A single tryptophan sits in a loop near the N-terminus of the Fis family regulatory protein from Desulfacinum hydrothermale. It marks one end of a binding site that continues across helices bearing aromatic, aliphatic and charged side chains. The binder is a nanobody, and every structure and outcome described here is a computer prediction, not a measurement.

Target sequence, possibly a single domain of the protein: MVSGALWRDKRVVEKFTVRYVRDVLERTEGNVSRAAEMSGLTRAALQKIMRRYGIRSEDYRALSSHSRA

Starting nanobody: QVQLQESGGGLVQAGGSLKLSCTASGLISSIIAMGWFRQIARKKREFVASIVNILDETNYLDSVKGRFIISRDDAKNTLYLQMNSLKPEDTAVYYCAALALGPGSPPIGGDGYWGQGTQVTVSS

Backbone model:
């Protein structure tokens, strides 16, 4: 590595970041504020990641709110 | 699978400066964000500053903006916090944190890794 690229391998960082954000949204039933708290990310940072990768909080809410059935 | 080791804490007079370091080792390719938190006695840990890798953006607690500078040296896998114009209210244990996925995904309850902390004491 010439430039310390381990933290800068964009493909690897992208893969883990998208995976993690989807996971934390699933665990918080699409509640972005709770997902930010759980992850330790600022809400603004989390929302920026979501916009960049087309991750929508609404995709994680419907079935969990219905789960009493 | 990520180990974090902080250094650079100590005793300093108000108005002084310190630079904290945090060296990451282990499965560091899975780190998606790093940051600093602090714990003032008998309070919950408080966010101080972060770098989110994919955004390449820094974020700061409002009360430290303009005084603290987070940075990293990718070749050394080291995160820094330059703390300037220190005030007695900055006295705390400072923790390095990394948000990373461990082996086996998704990790249950393991959203992040923490160092052991380094004491910063700012005297009046």
């Amino acid at each position: 590595m010439v430039s310390g690229a381990l933290w800068r391998d964009k493909r690897v960082v992208e893969k883990f970041t998208v995976r993690y954000v989807r996971d934390v949204l699933e665990r918080t039933e699409g509640n972005v504020s709770r997902a930010a708290e759980m992850s330790g990310l600022t809400r603004a940072a989390l929302q920026k990641i979501m916009r960049r990768y087309g991750i929508r909080s609404e995709d994680y809410r419907a079935l969990s709110s219905h789960s009493r059935a | 699978q990520v180990q974090l080791q902080e250094s650079g804490g100590g005793l300093v007079q108000a108005g002084g400066s310190l630079k904290l370091s945090c060296t990451a080792s282990g499965l560091i390719s899975s780190i998606i964000a790093m940051g600093w938190f602090r714990q003032i006695a008998r309070k919950k840990r408080e966010f101080v500053a972060s770098i989110v890798n994919i955004l390449d953006e820094t974020n700061y607690l409002d009360s430290v903006k303009g005084r603290f500078i987070i940075s990293r040296d990718d070749a050394k896998n080291t995160l820094y916090l330059q703390m300037n114009s220190l005030k007695p209210e900055d006295t705390a244990v400072y923790y390095c944190a990394a948000l990373a996925l461990g082996p086996g995904s998704p990790p249950i309850g393991g959203d992040g890794y923490w160092g052991q902390g380094t004491q910063v004491t700012v005297s009046s």

Numbering runs sequentially along each chain and follows no antibody scheme. At the start, the nanobody's framework and CDR1 flank the target's Trp7, and CDR1 extends to Phe16, Thr17 and Tyr20. CDR2 lies against the target's Val13 and the helix carrying Lys48, while CDR3 covers Tyr20 and reaches Arg27. Each mutant is built on the working design, the best so far, and compared with it.

S29F/D111Y is a better predicted binder and becomes the working design. In CDR1, Ser29 only grazes the target's Leu6 and Phe16, and Phe29 adds a light touch on Val12, a nonpolar setting that should suit its ring. In CDR3, Asp111 gives up a hydrogen bond to the target's Tyr20 and a salt bridge with Arg27, while Tyr111 merely brushes Gly40. The contacts do not readily explain the gain, and neither substitution can take sole credit.

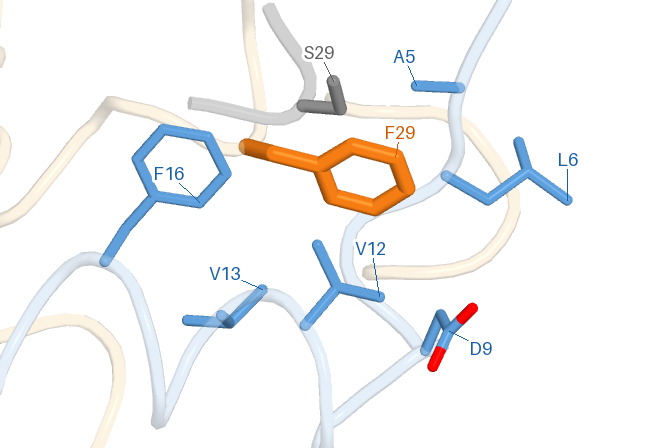
S29F near the target's Leu6, Val12 and Phe16, with the old side chain in gray, the new one in orange and target residues in blue. In every panel, a dashed line is a polar contact in that particular model; a bond that most other predictions lack is treated as absent in the text.

L101P, in CDR3, is predicted to be advantageous and is carried forward. Leu101 lies against the target's Phe16 and Tyr20, whereas Pro101 keeps only Tyr20, and the binder's Gly110 loses a backbone hydrogen bond to the target's Met38. Added contact is therefore not the explanation. Proline restricts the backbone and may help hold the loop in a useful shape.

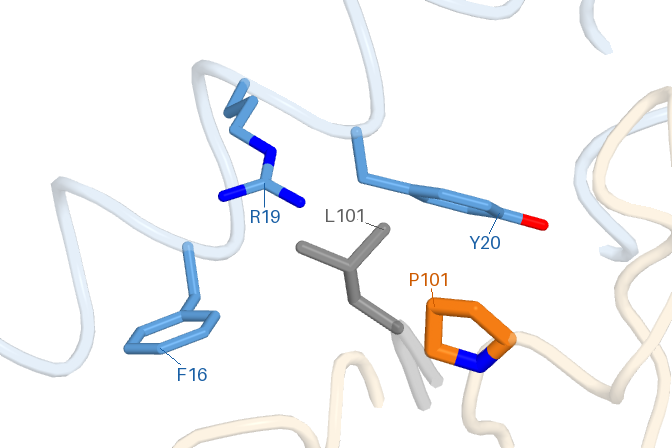
L101P with the target's Phe16, Arg19 and Tyr20.

With I28T/P107F, predicted binding is about the same, so the working design stays. In CDR1, Ile28 nestles against the target's Ala5, Leu6 and Trp7, but the smaller, more polar Thr28 just skims Ala5. In CDR3, Pro107 meets the target's Arg27, and Phe107 spreads onto Tyr20 and Asp23 as well. A loss in one loop may be offsetting a gain in the other.

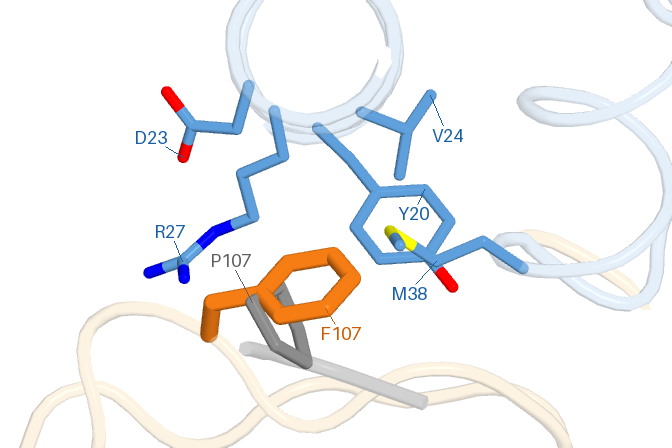
P107F with the target's Tyr20, Asp23 and Arg27.

F29E/L99P is predicted to be severely damaging and is dropped. The binder's Phe29 now rests on the target's Ala5, Val12 and Phe16, of which Glu29 retains only Val12. In CDR3, Leu99 covers the target's Gly40 and Leu41, while Pro99 shifts to Ser39. A charge on a nonpolar patch and the loss of a leucine-leucine contact are both plausible costs.

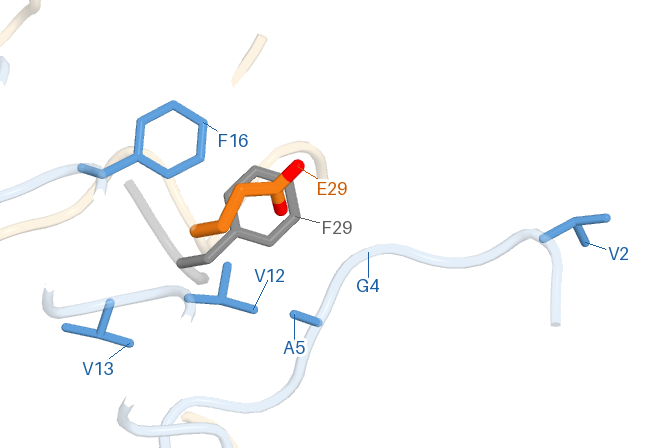
F29E with the target's Ala5, Val12 and Phe16.

For L55N/S105Y, predicted binding is weaker, and the pair is set aside. Leu55 in CDR2 sits on the target's Ile49, but polar Asn55 barely reaches Lys48, and the neighboring binder residue Ile54 loses its backbone hydrogen bond to the target's Arg52. Position 105 in CDR3 only grazes the target's Arg27, whether serine or tyrosine. The lost hydrophobic contact in CDR2 looks the likelier cause.

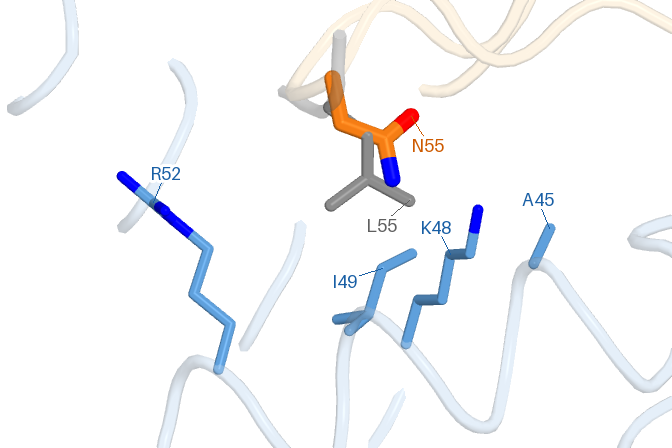
L55N with the target's Lys48, Ile49 and Arg52.

I32A makes a far poorer predicted binder and is not kept. Ile32, in CDR1, fits among the target's Thr17, Tyr20 and Leu41, bridging parts of the chain that are distant in sequence. With alanine there, no reliable binding pose emerges, so new contacts cannot be described. The bulk of isoleucine probably fills a space that a methyl group cannot.

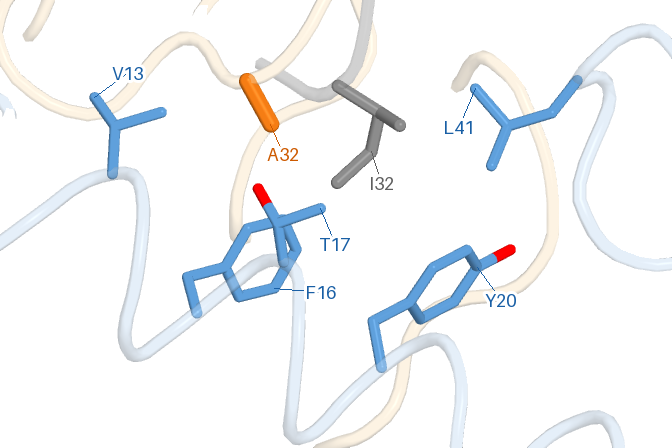
I32A with the target's Thr17, Tyr20 and Leu41.

N53V strengthens predicted binding and joins the working design. Asn53 in CDR2 touches the target's Val13, and Val53 contacts both Val13 and Trp7. A small hydrophobic side chain plausibly suits these neighbors better than an amide, which prefers water or a hydrogen-bonding partner. The gain comes even though the binder's Asp74 loses a salt bridge with the target's Lys10.

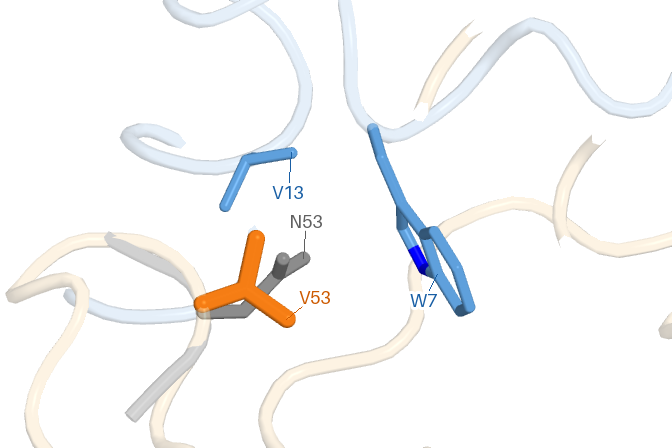
N53V with the target's Trp7 and Val13.

I54V/E57D, which shortens two CDR2 side chains, is predicted to be advantageous and is adopted. Val54 keeps isoleucine's contacts with the target's Val13, Glu14, Thr17 and Tyr53, and makes a backbone hydrogen bond to Arg52. It releases the target's Ile49, which the binder's Val52 takes up. Asp57 preserves the salt bridge that Glu57 makes with the target's Lys48. Shorter side chains may let the loop settle more snugly, though their separate contributions are unknown.

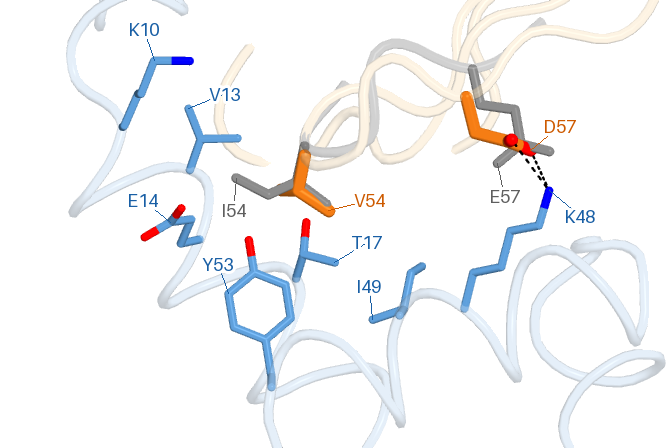
I54V/E57D with the target's Val13, Glu14, Thr17, Lys48 and Tyr53.

A33V/S105Y yields a better predicted binder, which takes over as the working design. In CDR1, Ala33 has no consistent partner, and Val33 lightly touches the target's Leu41. Where Ser105 grazes the target's Arg27, Tyr105 now lies against it and forms a hydrogen bond, and the binder's Ile108 gains contact with the target's Met38. Tyrosine offers arginine both a flat ring and a hydroxyl. It makes no such pairing in L55N/S105Y, however, so its value may depend on its surroundings.

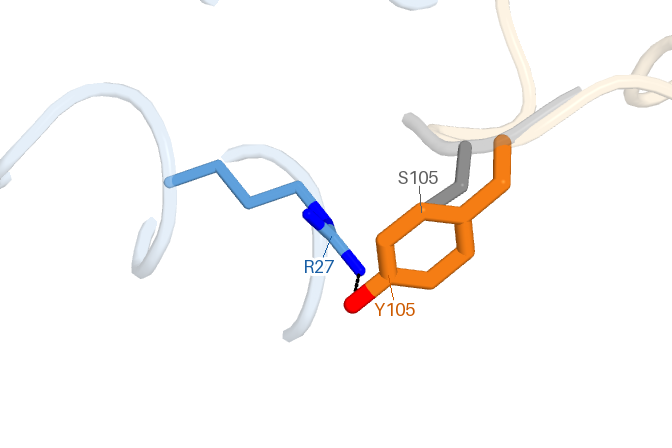
S105Y with the target's Arg27.

Predicted binding is much weaker for I28W/G109I, which is discarded. Trp28 leaves the target's Ala5, Leu6 and Trp7, where Ile28 sits, for Asp9 and Val13. In CDR3, the backbone of Gly109 hydrogen-bonds to the target's Tyr20 and to the backbone of Met38, whereas Ile109 makes no lasting contact. The binder's Tyr105 also loses the target's Arg27. Either new side chain may be too large for its place.

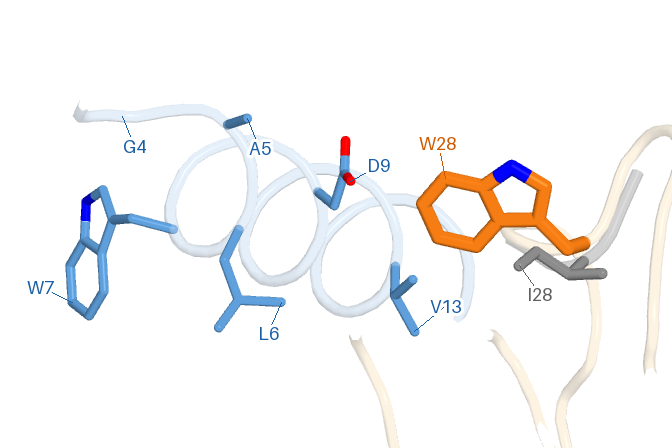
I28W with the target's Ala5, Leu6, Trp7, Asp9 and Val13.

G109W on its own is predicted to be highly damaging and is also rejected. Trp109 leans on the target's Met38, but glycine's backbone hydrogen bonds vanish, as does the one from the binder's Pro107 to the target's Tyr20. Together with Ile109, this suggests that the main chain must approach the target closely here, and that a bulky side chain prevents it.

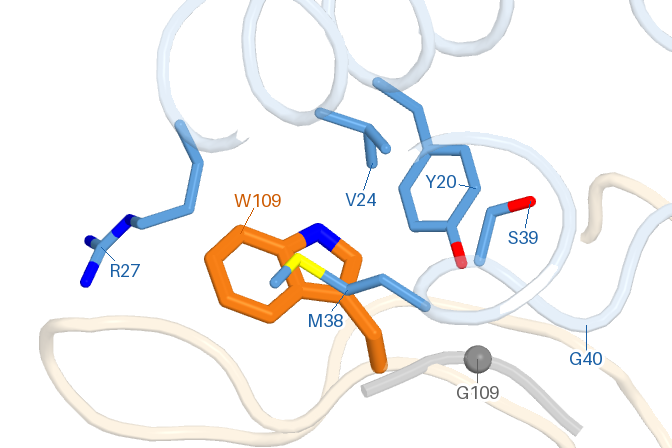
G109W with the target's Tyr20, Met38 and Ser39.

G26S/F29Y, both in CDR1, gives a much poorer predicted binder and goes no further. Gly26 brushes the target's Gly4, and Ser26 has no stable partner. Phe29 covers the target's Val12 and Phe16, but Tyr29 only skims Leu6, and the binder's Ile28 slips off the target's Ala5 and Trp7. The added hydroxyl may fit the nonpolar patch badly, or the loop may need glycine's flexibility.

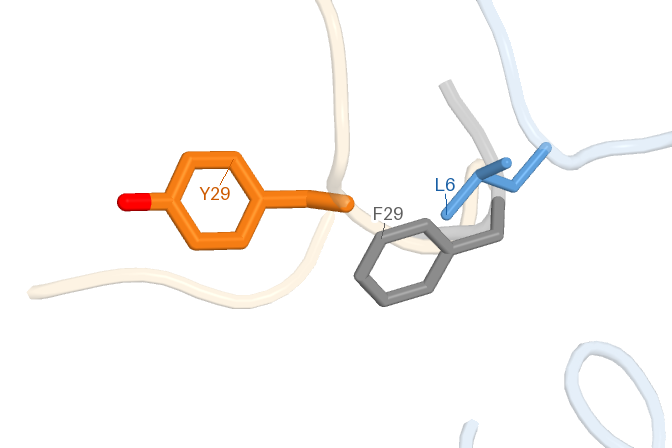
F29Y with the target's Leu6, the old binder overlaid on the new pose.

Y105H/P107L, in CDR3, is predicted to be tolerated without benefit, leaving the working design unchanged. His105 only grazes the target's Arg27, giving up tyrosine's hydrogen bond. Leu107 retains proline's packing and backbone hydrogen bond with the target's Tyr20 and extends to Asp23, Val24, Arg27 and Met38. As with Phe107, a larger hydrophobic residue finds room and may compensate for its partner substitution.

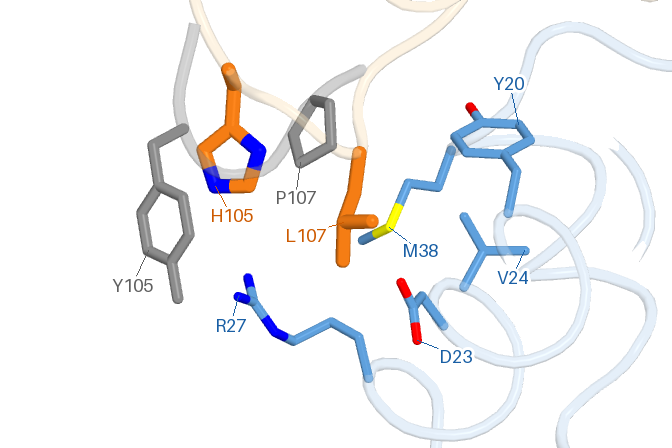
Y105H/P107L with the target's Tyr20, Asp23, Val24, Arg27 and Met38.

V54I/P101M weakens predicted binding sharply and is not retained. In CDR2, Ile54 keeps valine's contacts with the target's Val13, Glu14 and Thr17, loses Tyr53 and makes a backbone hydrogen bond to Arg52. In CDR3, Pro101 by now lies on the target's Phe16 and Tyr20, and Met101 adds Arg19. These modest shifts hardly explain so large a drop, although undoing two earlier substitutions fits a preference for compact residues at one or both positions.

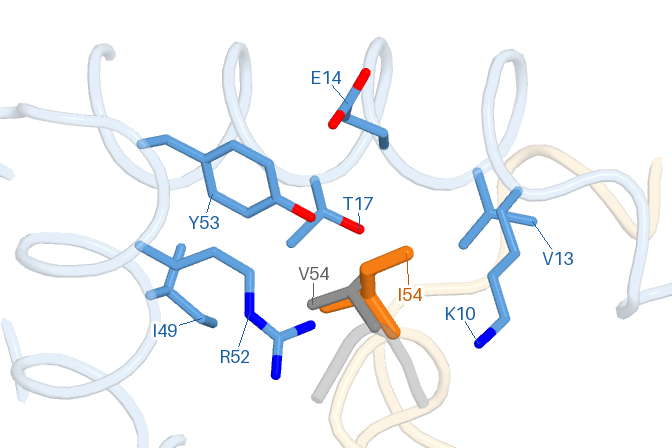
V54I with the target's Val13, Glu14, Thr17, Arg52 and Tyr53.

I32S is predicted to be very damaging, and the isoleucine stays. Ile32 here rests on the target's Tyr20 and Leu41, while the serine mutant has no dependable pose. Small nonpolar alanine and small polar serine give the same result, which points to the loss of hydrophobic bulk at this CDR1 position.

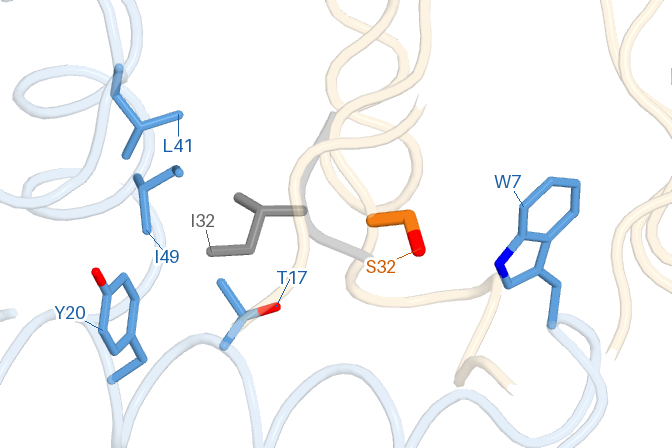
I32S, placed on the earlier design's pose, with the target's Thr17, Tyr20 and Leu41.

G26E/D57G is a far poorer predicted binder and is abandoned. Glu26 in CDR1 loses glycine's light touch on the target's Gly4, and Gly57 in CDR2 forfeits aspartate's packing and salt bridge with the target's Lys48. The whole pose shifts, taking the binder's Ala24 and Ile28 off the target's Trp7. The missing charge pair may be responsible, but Ile28 also loses its hold in G26S/F29Y, so replacing Gly26 remains a suspect.

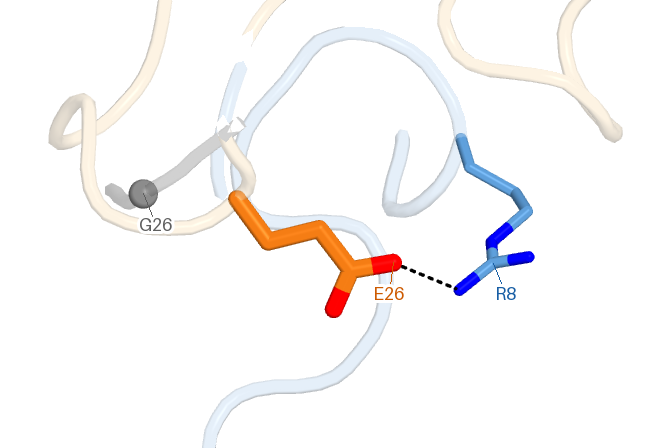
G26E with the target's Arg8, the old binder overlaid on the new pose.

With I28T alone, predicted binding is far weaker, so Ile28 remains. Thr28 makes a backbone hydrogen bond to the target's Trp7 but loses isoleucine's packing on Ala5, Leu6 and Trp7. Farther away, the binder's Tyr105 loses its hydrogen bond to the target's Arg27. Nonpolar contact seems to be what this CDR1 position supplies. The neutral result for I28T/P107F may reflect compensation by Phe107, or simply the earlier background.

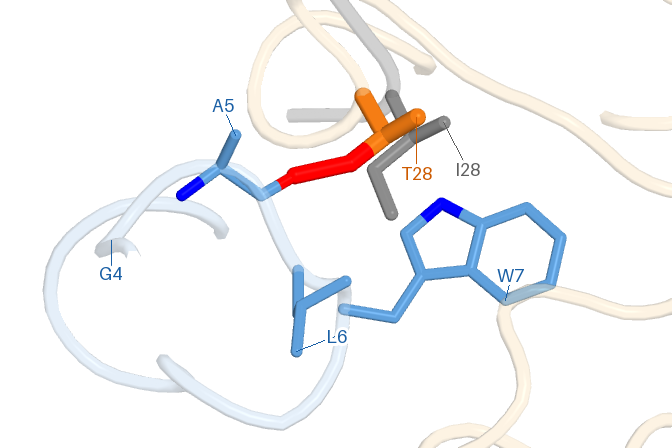
I28T with the target's Ala5, Leu6 and Trp7.

F29S, restoring the starting CDR1 residue, gives a poorer predicted binder and is not taken up. Like Phe29, Ser29 contacts the target's Val12 and Phe16, and it adds a hydrogen bond to the backbone of Gly4. Serine presumably covers much less of that nonpolar surface. This single substitution shows that the model prefers phenylalanine here, at least in this background.

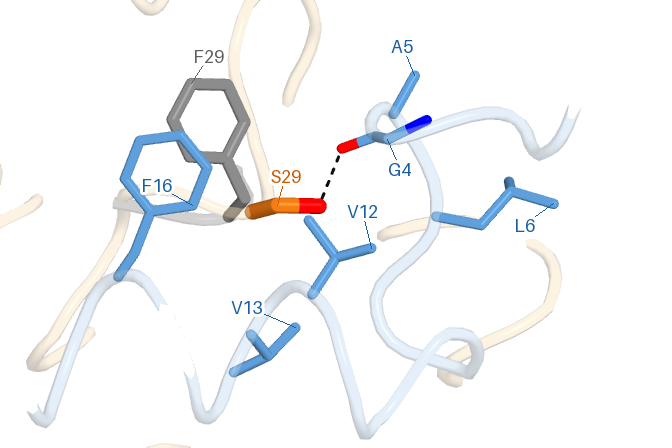
F29S with the target's Gly4, Val12 and Phe16.

G110S leaves predicted binding essentially unchanged, and the working design stands. Gly110 in CDR3 skims the target's Ser39 and Gly40, and Ser110 skims just Ser39. A few contacts elsewhere lapse without evident cost. Unlike its neighbor Gly109, this glycine makes no hydrogen bond to the target in the working design, which may be why a small side chain is acceptable.

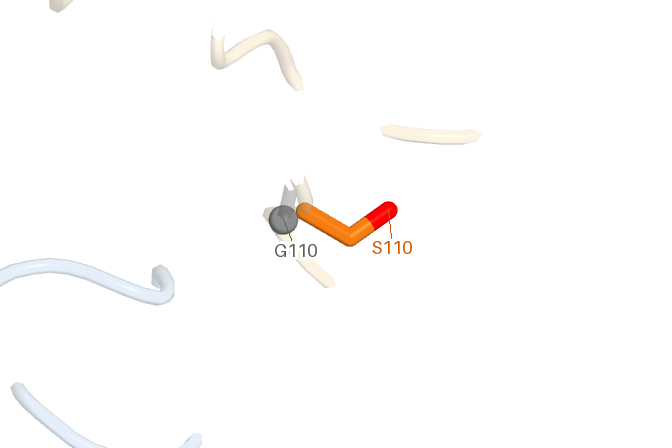
G110S, with no target residue near enough to be drawn.

The best design overall is the one reached with A33V/S105Y. It carries S29F/A33V/N53V/I54V/E57D/L101P/S105Y/D111Y and is a far better predicted binder than the starting nanobody, with a confidently modelled interface.

Final nanobody: QVQLQESGGGLVQAGGSLKLSCTASGLIFSIIVMGWFRQIARKKREFVASIVVVLDDTNYLDSVKGRFIISRDDAKNTLYLQMNSLKPEDTAVYYCAALAPGPGYPPIGGYGYWGQGTQVTVSS

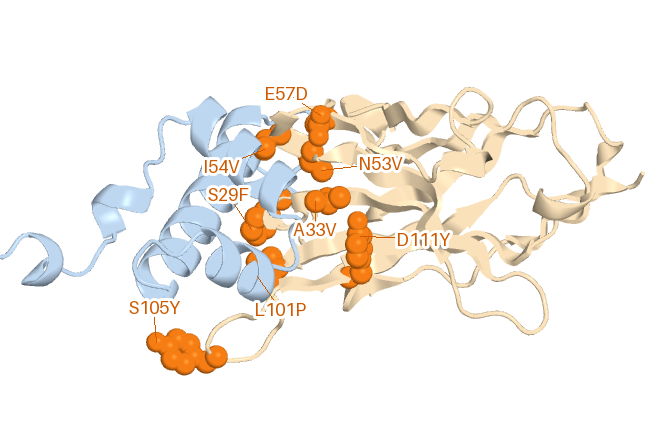
The whole final complex, with the target in pale blue, the binder in pale orange and side chains that differ from the start as orange spheres.

Against this target, the predictions favor well-fitted hydrophobic side chains in CDR1. The binder's Ile32 supplies bulk against the target's Tyr20 and Leu41, Ile28 holds the Trp7 loop alongside the framework, and Phe29 covers Val12 and Phe16. Small or polar residues at these positions are best avoided. In CDR2, the favored pattern is valine at 53 and 54, leucine at 55 beside the target's Ile49, and an acidic residue at 57 facing the target's Lys48, although only Val53 is tested alone.

In CDR3, the predictions favor proline at 101, leucine at 99 against the target's Leu41 and, depending on context, tyrosine at 105 against the target's Arg27. The binder's Gly109 should stay free of bulk so that its backbone can reach the target's Tyr20 and Met38, and Gly26 in CDR1 is safest left alone. Position 107 appears to accept larger hydrophobic residues and position 110 accepts serine, but neither brings a demonstrated gain in predicted binding.